The target is an antibiotic biosynthesis monooxygenase from Gammaproteobacteria.

Target sequence: MIIVHGIIPIKAAQRDKALDLARVMSEATQTEDGCISYEFYVGLRDPNTLILLQEWENMEALAGHLRTDHMRVFLDELPNVLAGQVMTRRYAVQAEPEPAKETGSPPPIIH

Starting nanobody, numbered sequentially along the chain: EVQLVESGGGLVQAGGSLRLSCVASGIASISGLMAWYRQPPGNERDWVATIFIGGAVYADSVKGRFTVSRDNAKNTLYLQMNSLEPEDTATYYCWDTLLEIWGQGTLVTVSS

Here is the predicted structure of the unmutated complex.
């Protein structure tokens, strides 16, 4: 399983446009093969920072996501609403097995 | 294996120009979210610019002097640096934000 965090600072003046763009992107991405979850969140102390949390079955699913038309549209529009640097971090993790299966897999290495 | 390799660095006088290249290998195309960073001698790595499909965003210190572009047919990201100043002296790195891969870096030295 692959986890990806995104930190997306948005312009206060473009907040409504940014949230609409994020909503459309989220809806389209959740239909992709191998997408476990894909959600945007706003910061409590800075509502102009979007946090994107993604969960993918594997690197192949994530690579497929990066080539989608809705990713292309998102990356076409995103510069118009950004206040600064976009940051991402990717983690390779092993899901904990169901009860009565082997446990104790080592924690994933952070990038 | 995905690799990013920068080139085009060197010694240039203040007011001069350089064009850096970042060539991606091991993937079919460069990511839709690429960036340039620089690390001045003895300092932290600083963000320079990010290129999206629809445009680019620049750090204030380089706006109007630096331009990022891409050539998807060559899997290459470019940084055109104009009106160079001694403060632009750094090792320049390309970064694939989506794959989280750094290049090896290319040294730019701007003399006064």
């Amino acid at each position: 399983m692959i986890i990806v965090h995104g930190i997306i600072p948005i312009k206060a003046a473009q907040r409504d446009k940014a949230l609409d763009l994020a909503r459309v992107m989220s809806e389209a991405t959740q239909t992709e093969d191998g997408c476990i979850s894909y959600e945007f969140y706003v910061g409590l102390r800075d509502p102009n920072t979007l946090i994107l949390l993604q969960e993918w079955e594997n690197m192949e699913a994530l690579a497929g996501h990066l080539r989608t038309d809705h990713m292309r549209v998102f990356l076409d529009e995103l510069p118009n609403v950004l206040a600064g640097q976009v940051m991402t971090r990717r983690y390779a993790v092993q899901a904990e097995p169901e009860p009565a299966k082997e446990t104790g897999s080592p924690p994933p290495i952070i990038h | 294996e995905v690799q990013l390799v920068e080139s085009g660095g060197g010694l240039v006088q203040a007011g001069g120009s350089l064009r850096l290249s970042c060539v991606a290998s091991g993937i079919a195309s460069i990511s839709g979210l690429m960036a340039w960073y620089r690390q001045p001698p003895g300092n932290e790595r600083d963000w320079v610019a990010t290129i999206f499909i629809g445009g680019a965003v620049y750090a204030d210190s380089v706006k109007g002097r630096f331009t990022v572009s891409r050539d998807n047919a060559k899997n290459t990201l470019y940084l055109q640096m104009n009106s160079l100043e001694p403060e632009d002296t750094a090792t320049y790195y390309c970064w694939d934000t989506l794959l989280e891969i750094w290049g090896q870096g290319t040294l730019v030295t701007v003399s006064s």

Every structure here, and every gain, loss or lack of change in binding, is computed rather than measured.

## Mutant 1

L98→P, in the nanobody's CDR3, is predicted to diminish binding. The parent's leucine packs against L66 on a target helix, whereas the mutant cannot be placed reliably on the target. Proline shortens that hydrophobic reach, removes a backbone NH and constrains the loop, any of which could matter.

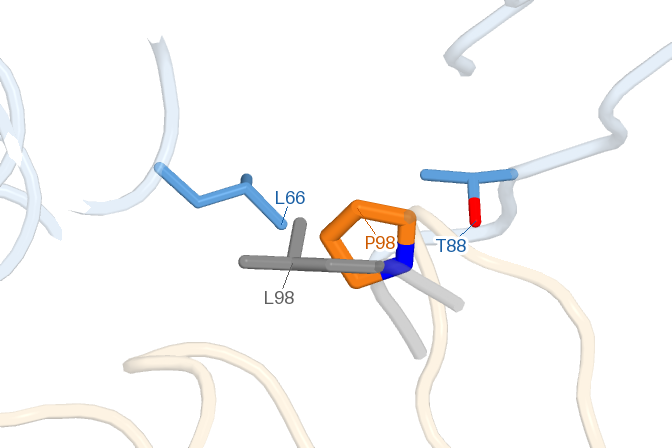
L98→P near target L66 and T88, with the old side chain gray, the new one orange and target residues blue. Here and below, any dashes link polar atoms that lie close in one sampled model; some don't hold up in repeat predictions, and the text doesn't count them.

## Mutant 2

F52→W gives a poorer predicted binder. In CDR2, the phenylalanine rests against a hydrophobic patch formed by target L78, P79, L82 and V86. With tryptophan the binding mode becomes uncertain, perhaps because the larger ring system does not fit the same space.

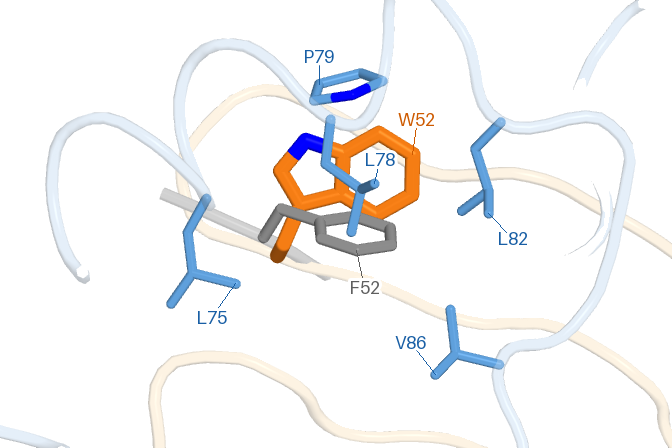
F52→W beside target L75, L78, P79, L82 and V86.

## Mutant 3

G32→Y + E100→R is predicted to destabilize the complex. The CDR1 glycine only grazes target L75, while E100 in CDR3 lies against target R89 and R90 and hydrogen-bonds to the R90 backbone. No dependable pose emerges for the mutant. An arginine facing target arginines could be repelled, but the two edits cannot be separated here.

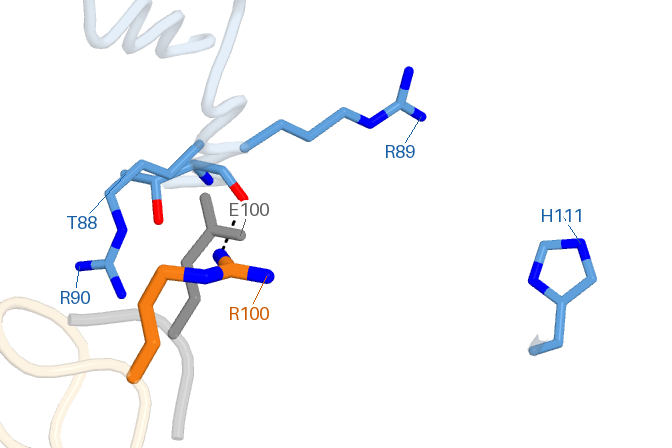
E100→R with target T88, R89, R90 and H111.

## Mutant 4

G32→W + V57→L is a much poorer predicted binder. Both original residues sit at the fringe of contact, G32 by target L75 and the CDR2 valine by target L82. Each edit adds bulk, so crowding is possible, though the mutant's placement is too uncertain to show it.

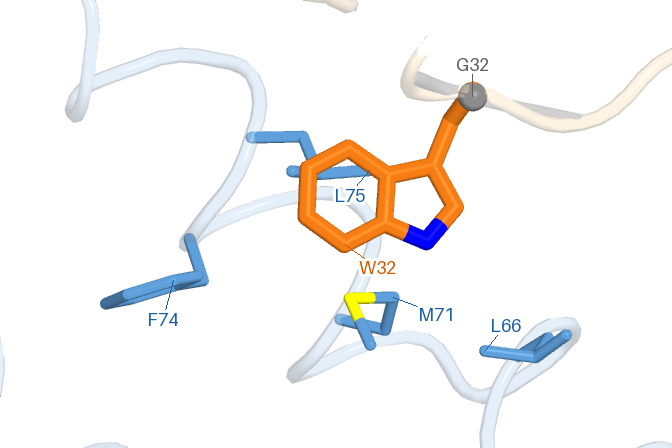
G32→W laid onto the parent's pose, near target L66, M71, F74 and L75.

## Mutant 5

Binding is predicted to diminish with F52→Y + I53→D. F52 covers the target's hydrophobic patch, and its CDR2 neighbor I53 leans on helix residues R72, L75 and D76. The edits bring a hydroxyl to the patch and a negative charge near D76. Either could explain why the mutant has no well-defined pose.

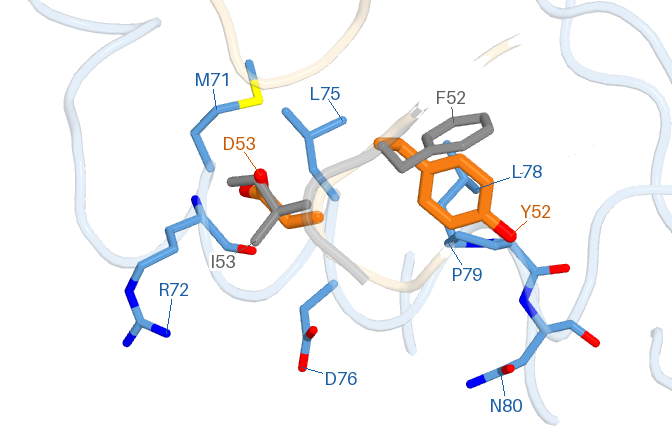
F52→Y + I53→D laid onto the parent's pose, with target R72, L75, D76, L78 and P79.

## Mutant 6

A28→T leaves predicted binding essentially unchanged. Neither alanine nor threonine makes lasting contact with the target from this CDR1 position, which probably explains the tolerance. Framework W47 picks up contact with target G84, without a clear benefit, and the starting design remains the parent.

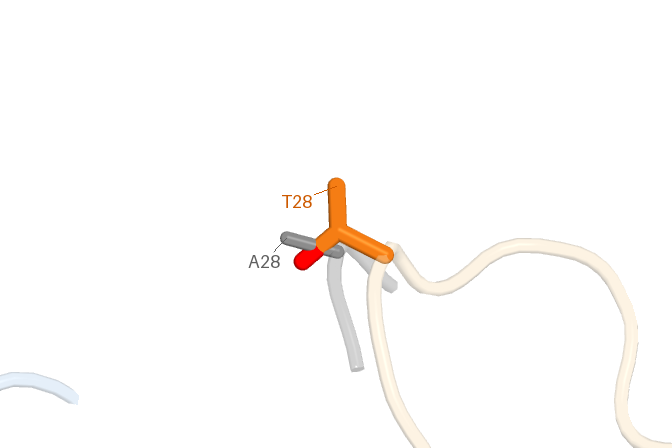
A28→T, with no target residue close enough to be drawn.

## Mutant 7

G55→M + T97→Q is predicted to destabilize the complex. G55 in CDR2 just brushes target P79. T97 in CDR3 packs against T88 on a target strand and forms a backbone hydrogen bond with it. The longer side chains may disturb either loop, but without a trustworthy pose the cause stays open.

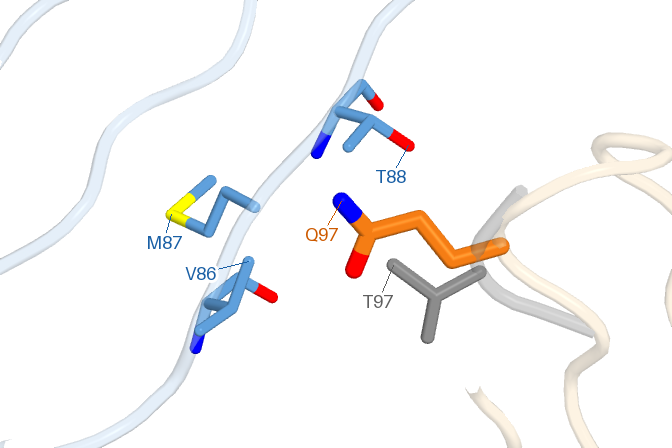
T97→Q laid onto the parent's pose, beside target V86, M87 and T88.

## Mutant 8

With L99→F, the nanobody is a poorer predicted binder. This CDR3 leucine holds target R90 through a backbone hydrogen bond, which phenylalanine could in principle also make. The mutant's pose is nevertheless uncertain, suggesting that the rigid ring is hard to accommodate.

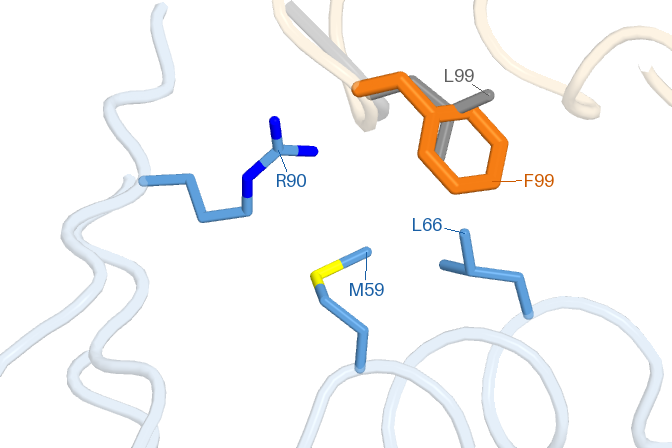
L99→F near target M59, L66 and R90.

## Mutant 9

G32→Y + G54→R is predicted to diminish binding. G54 in CDR2 skims target L75, D76 and P79, and G32 also lies by L75. Although arginine might pair with D76, the mutant settles into no clear binding mode. Both glycines give way to large residues, and neither edit can be singled out.

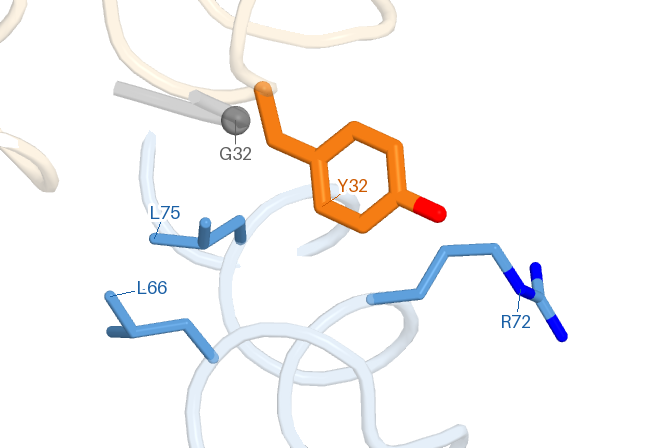
G32→Y with target L66, R72 and L75.

## Mutant 10

G32→Y + L33→A is predicted to boost binding greatly. The tyrosine packs against target R72 and L75, where glycine hardly reached L75. Next to it in CDR1, alanine gives up the leucine's faint contacts with target L75 and V86.

The wider interface shifts too. Nanobody I53 gains a backbone-to-backbone hydrogen bond with L75, V57 packs against L82, and W47 reaches G84. Meanwhile F52 loses V86, and T97 loses its packing and hydrogen bond with T88. The gain could come from the new ring, the smaller residue at 33, or both. This double mutant becomes the parent.

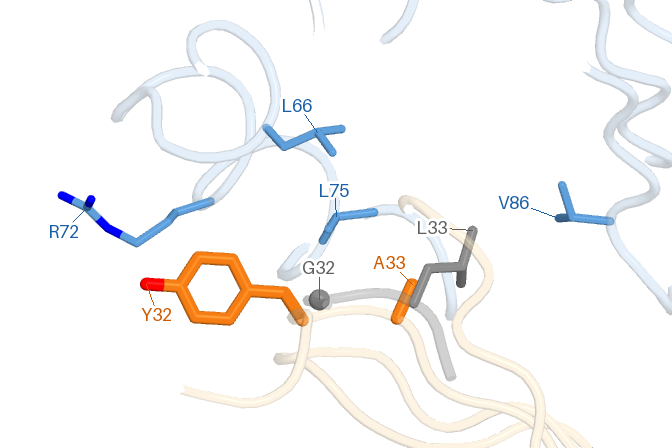
G32→Y + L33→A with target L66, R72, L75 and V86.

## Mutant 11

L99→R + E100→R is predicted to destabilize the complex severely. In the parent, both positions hydrogen-bond with target R90, and E100 also packs against it. The mutant has no reliable pose. Replacing a neutral and an acidic residue with arginines beside target R89 and R90 makes charge repulsion a likely contributor.

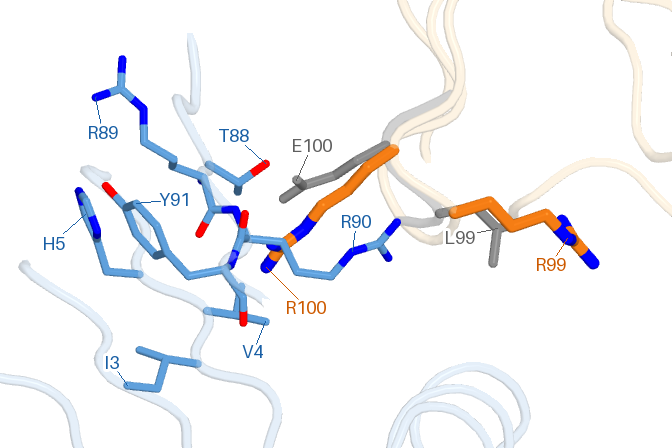
L99→R + E100→R laid onto the parent's pose, near target T88, R89, R90 and Y91.

## Mutant 12

Predicted binding holds steady with L99→V. Valine keeps only a glancing contact with target R90, but nanobody L98 now makes a backbone hydrogen bond to that residue in place of the one from 99. The exchange may compensate, and a compact aliphatic residue seems easier to house than phenylalanine. The edit is not kept.

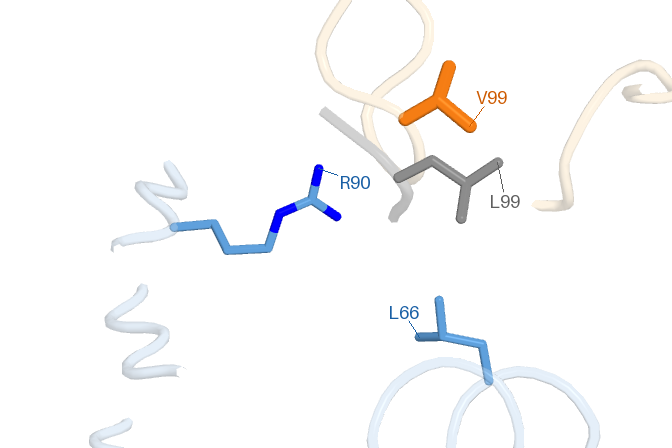
L99→V near target L66 and R90.

## Mutant 13

L98→D + E100→S makes a far poorer predicted binder, whose position on the target is unresolved. Aspartate puts a charge where leucine met the hydrophobic target L66. Serine lacks the length and charge of the glutamate that engaged target R90. Both changes look unfavorable, though their shares are unknown.

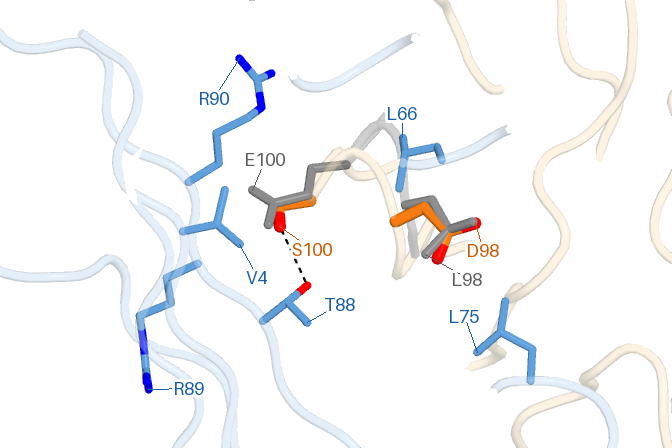
L98→D + E100→S with target L66, L75, T88, R89 and R90.

## Mutant 14

G54→Y + T97→E is predicted to diminish binding sharply. In this parent, G54 forms a backbone-to-backbone hydrogen bond with target L75, while T97 scarcely meets target T88. A tyrosine could hinder that close approach to the helix, but the pose is uncertain and the glutamate may also contribute.

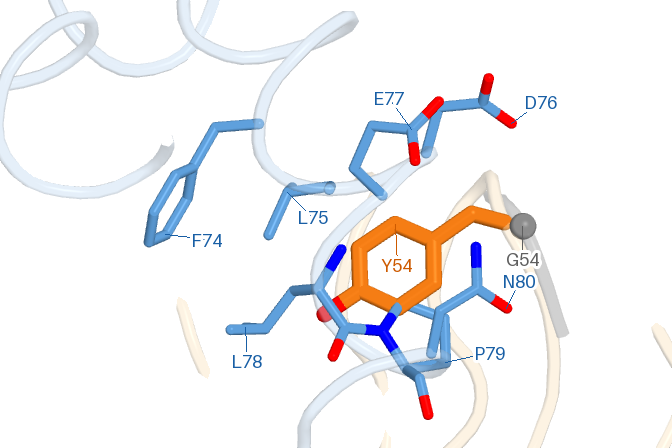
G54→Y laid onto the parent's pose, beside target L75, D76, L78 and P79.

## Mutant 15

L98→Y has little effect on predicted binding. Tyrosine preserves the leucine's packing against target L66, extends to A63 and adds a backbone hydrogen bond to R90. These extra contacts bring no clear gain, for reasons the contacts themselves do not reveal. The parent keeps L98.

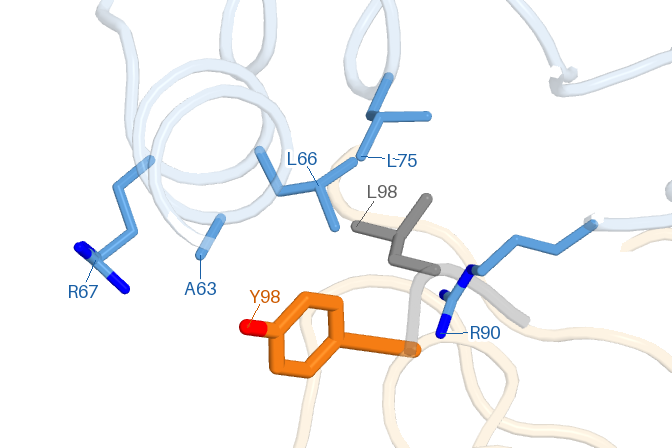
L98→Y with target A63, L66, R67, L75 and R90.

## Mutant 16

G54→M is predicted to destabilize the complex strongly. The glycine's backbone bonds to that of target L75, and with methionine no convincing pose remains. This single edit suggests that position 54 needs glycine's small size or conformational freedom, consistent with the arginine and tyrosine mutants.

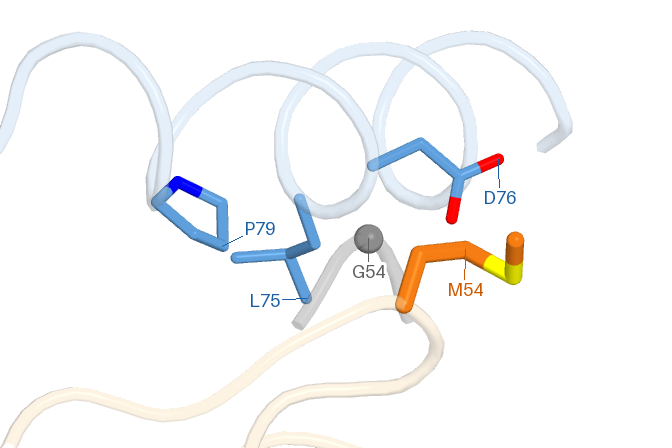
G54→M beside target L75, D76 and P79.

## Mutant 17

A much poorer predicted binder results from G55→Y + E100→I. G55 makes only slight contact with target P79, whereas E100 packs against R90 and hydrogen-bonds to its backbone. Isoleucine cannot offer a side-chain hydrogen bond, and tyrosine may strain CDR2. The ill-defined pose does not distinguish these explanations.

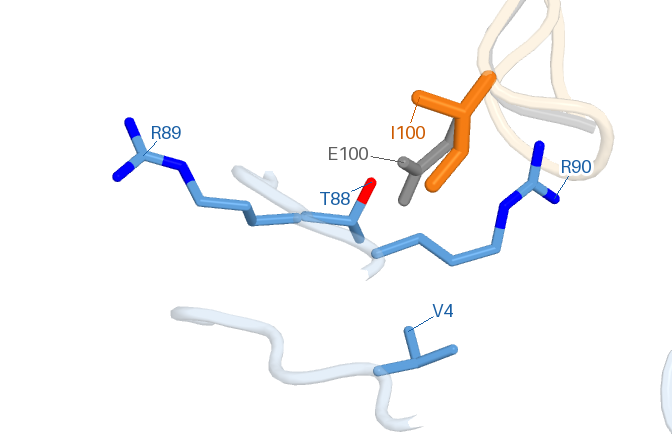
E100→I laid onto the parent's pose, near target V4, T88, R89 and R90.

## Mutant 18

The reversion Y32→G is predicted to boost binding. The tyrosine's packing against target R72 and L75 disappears, leaving a light touch on L75, while nanobody F52 regains target V86. This mutant becomes the parent.

It differs from the start only by L33→A, so that edit accounts for the improvement, and the tyrosine was a net cost despite its contacts. Trimming L33 plausibly lets CDR2 settle more closely against the target.

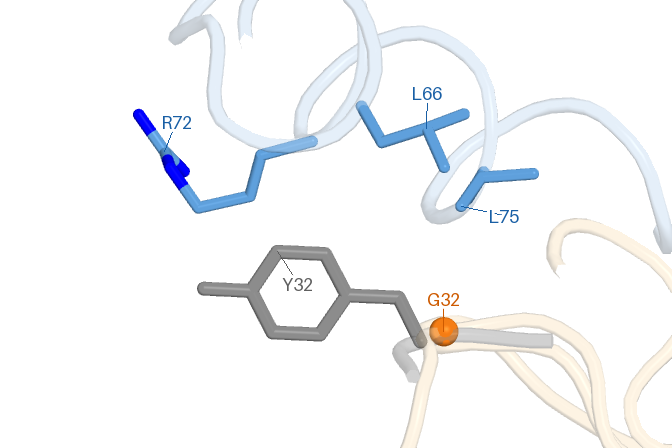
Y32→G with target L66, R72 and L75.

## Mutant 19

On the new parent, L98→Y is predicted to diminish binding greatly. Tyrosine again packs against target A63 as well as L66, but makes no hydrogen bond to R90. Elsewhere, F52 loses V86, L99 loses its backbone hydrogen bond to R90, and E100 no longer packs against R89.

The same edit was neutral alongside Y32, so its effect depends on context. Here the larger ring seems to pull neighboring residues out of place, and it is not kept.

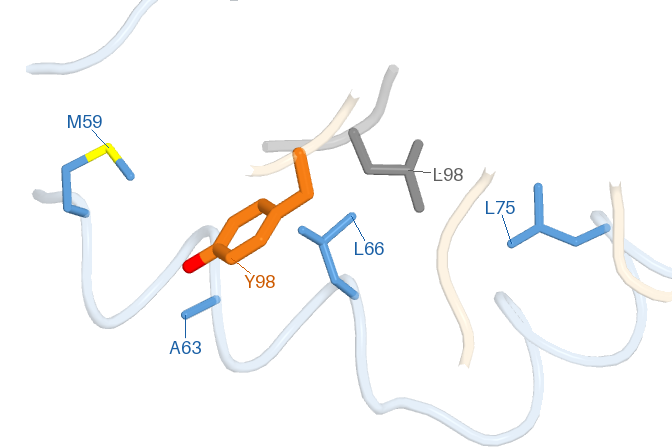
L98→Y with target M59, A63, L66 and L75.

## The resulting design

The best design is mutant 18, which carries only L33→A. It is a far better predicted binder than the start, with a confidently modelled interface.

Final sequence: EVQLVESGGGLVQAGGSLRLSCVASGIASISGAMAWYRQPPGNERDWVATIFIGGAVYADSVKGRFTVSRDNAKNTLYLQMNSLEPEDTATYYCWDTLLEIWGQGTLVTVSS

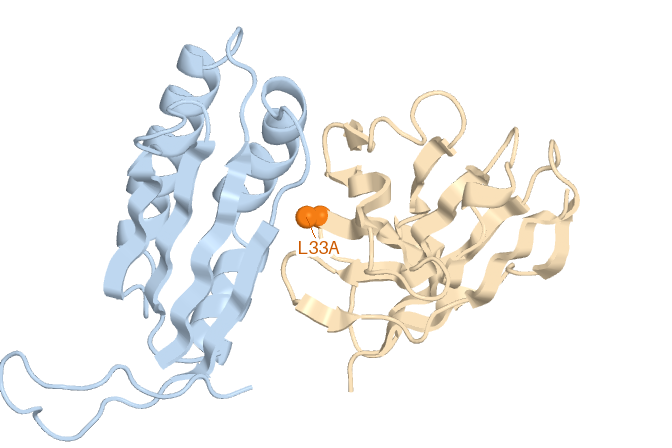
The final complex, with the target pale blue, the nanobody pale orange and the side chain that differs from the start as orange spheres.

## What the predictions favor

Along the target's helical surface, the predictions favor a close hydrophobic fit from CDR2. Nanobody F52 covers target L75, L78, P79, L82 and V86, I53 packs against R72, L75 and D76, and V57 meets L82. The backbones of I53 and G54 hydrogen-bond with that of L75. Small residues suit this region: alanine at 33 and glycine at 32 and 54.

At the target's strand, they favor a CDR3 that keeps the backbone hydrogen bonds from T97 to T88 and from L99 to R90. Leucine suits 98, against target L66, and leucine or valine suits 99. Glutamate at 100 complements target R89 and R90, although it was only ever replaced alongside another edit. Framework Y37 hydrogen-bonds to target Q85 and W47 packs against G84 and Q85, but neither was varied.

The predictions argue against tryptophan at 52, added bulk at 54, proline or tyrosine at 98 in the final context, and phenylalanine at 99. With less certainty, they also disfavor added polarity at 52 and 53 and positive charge facing R89 and R90. On this target, removing bulk at 33 does more for predicted binding than any larger side chain tried.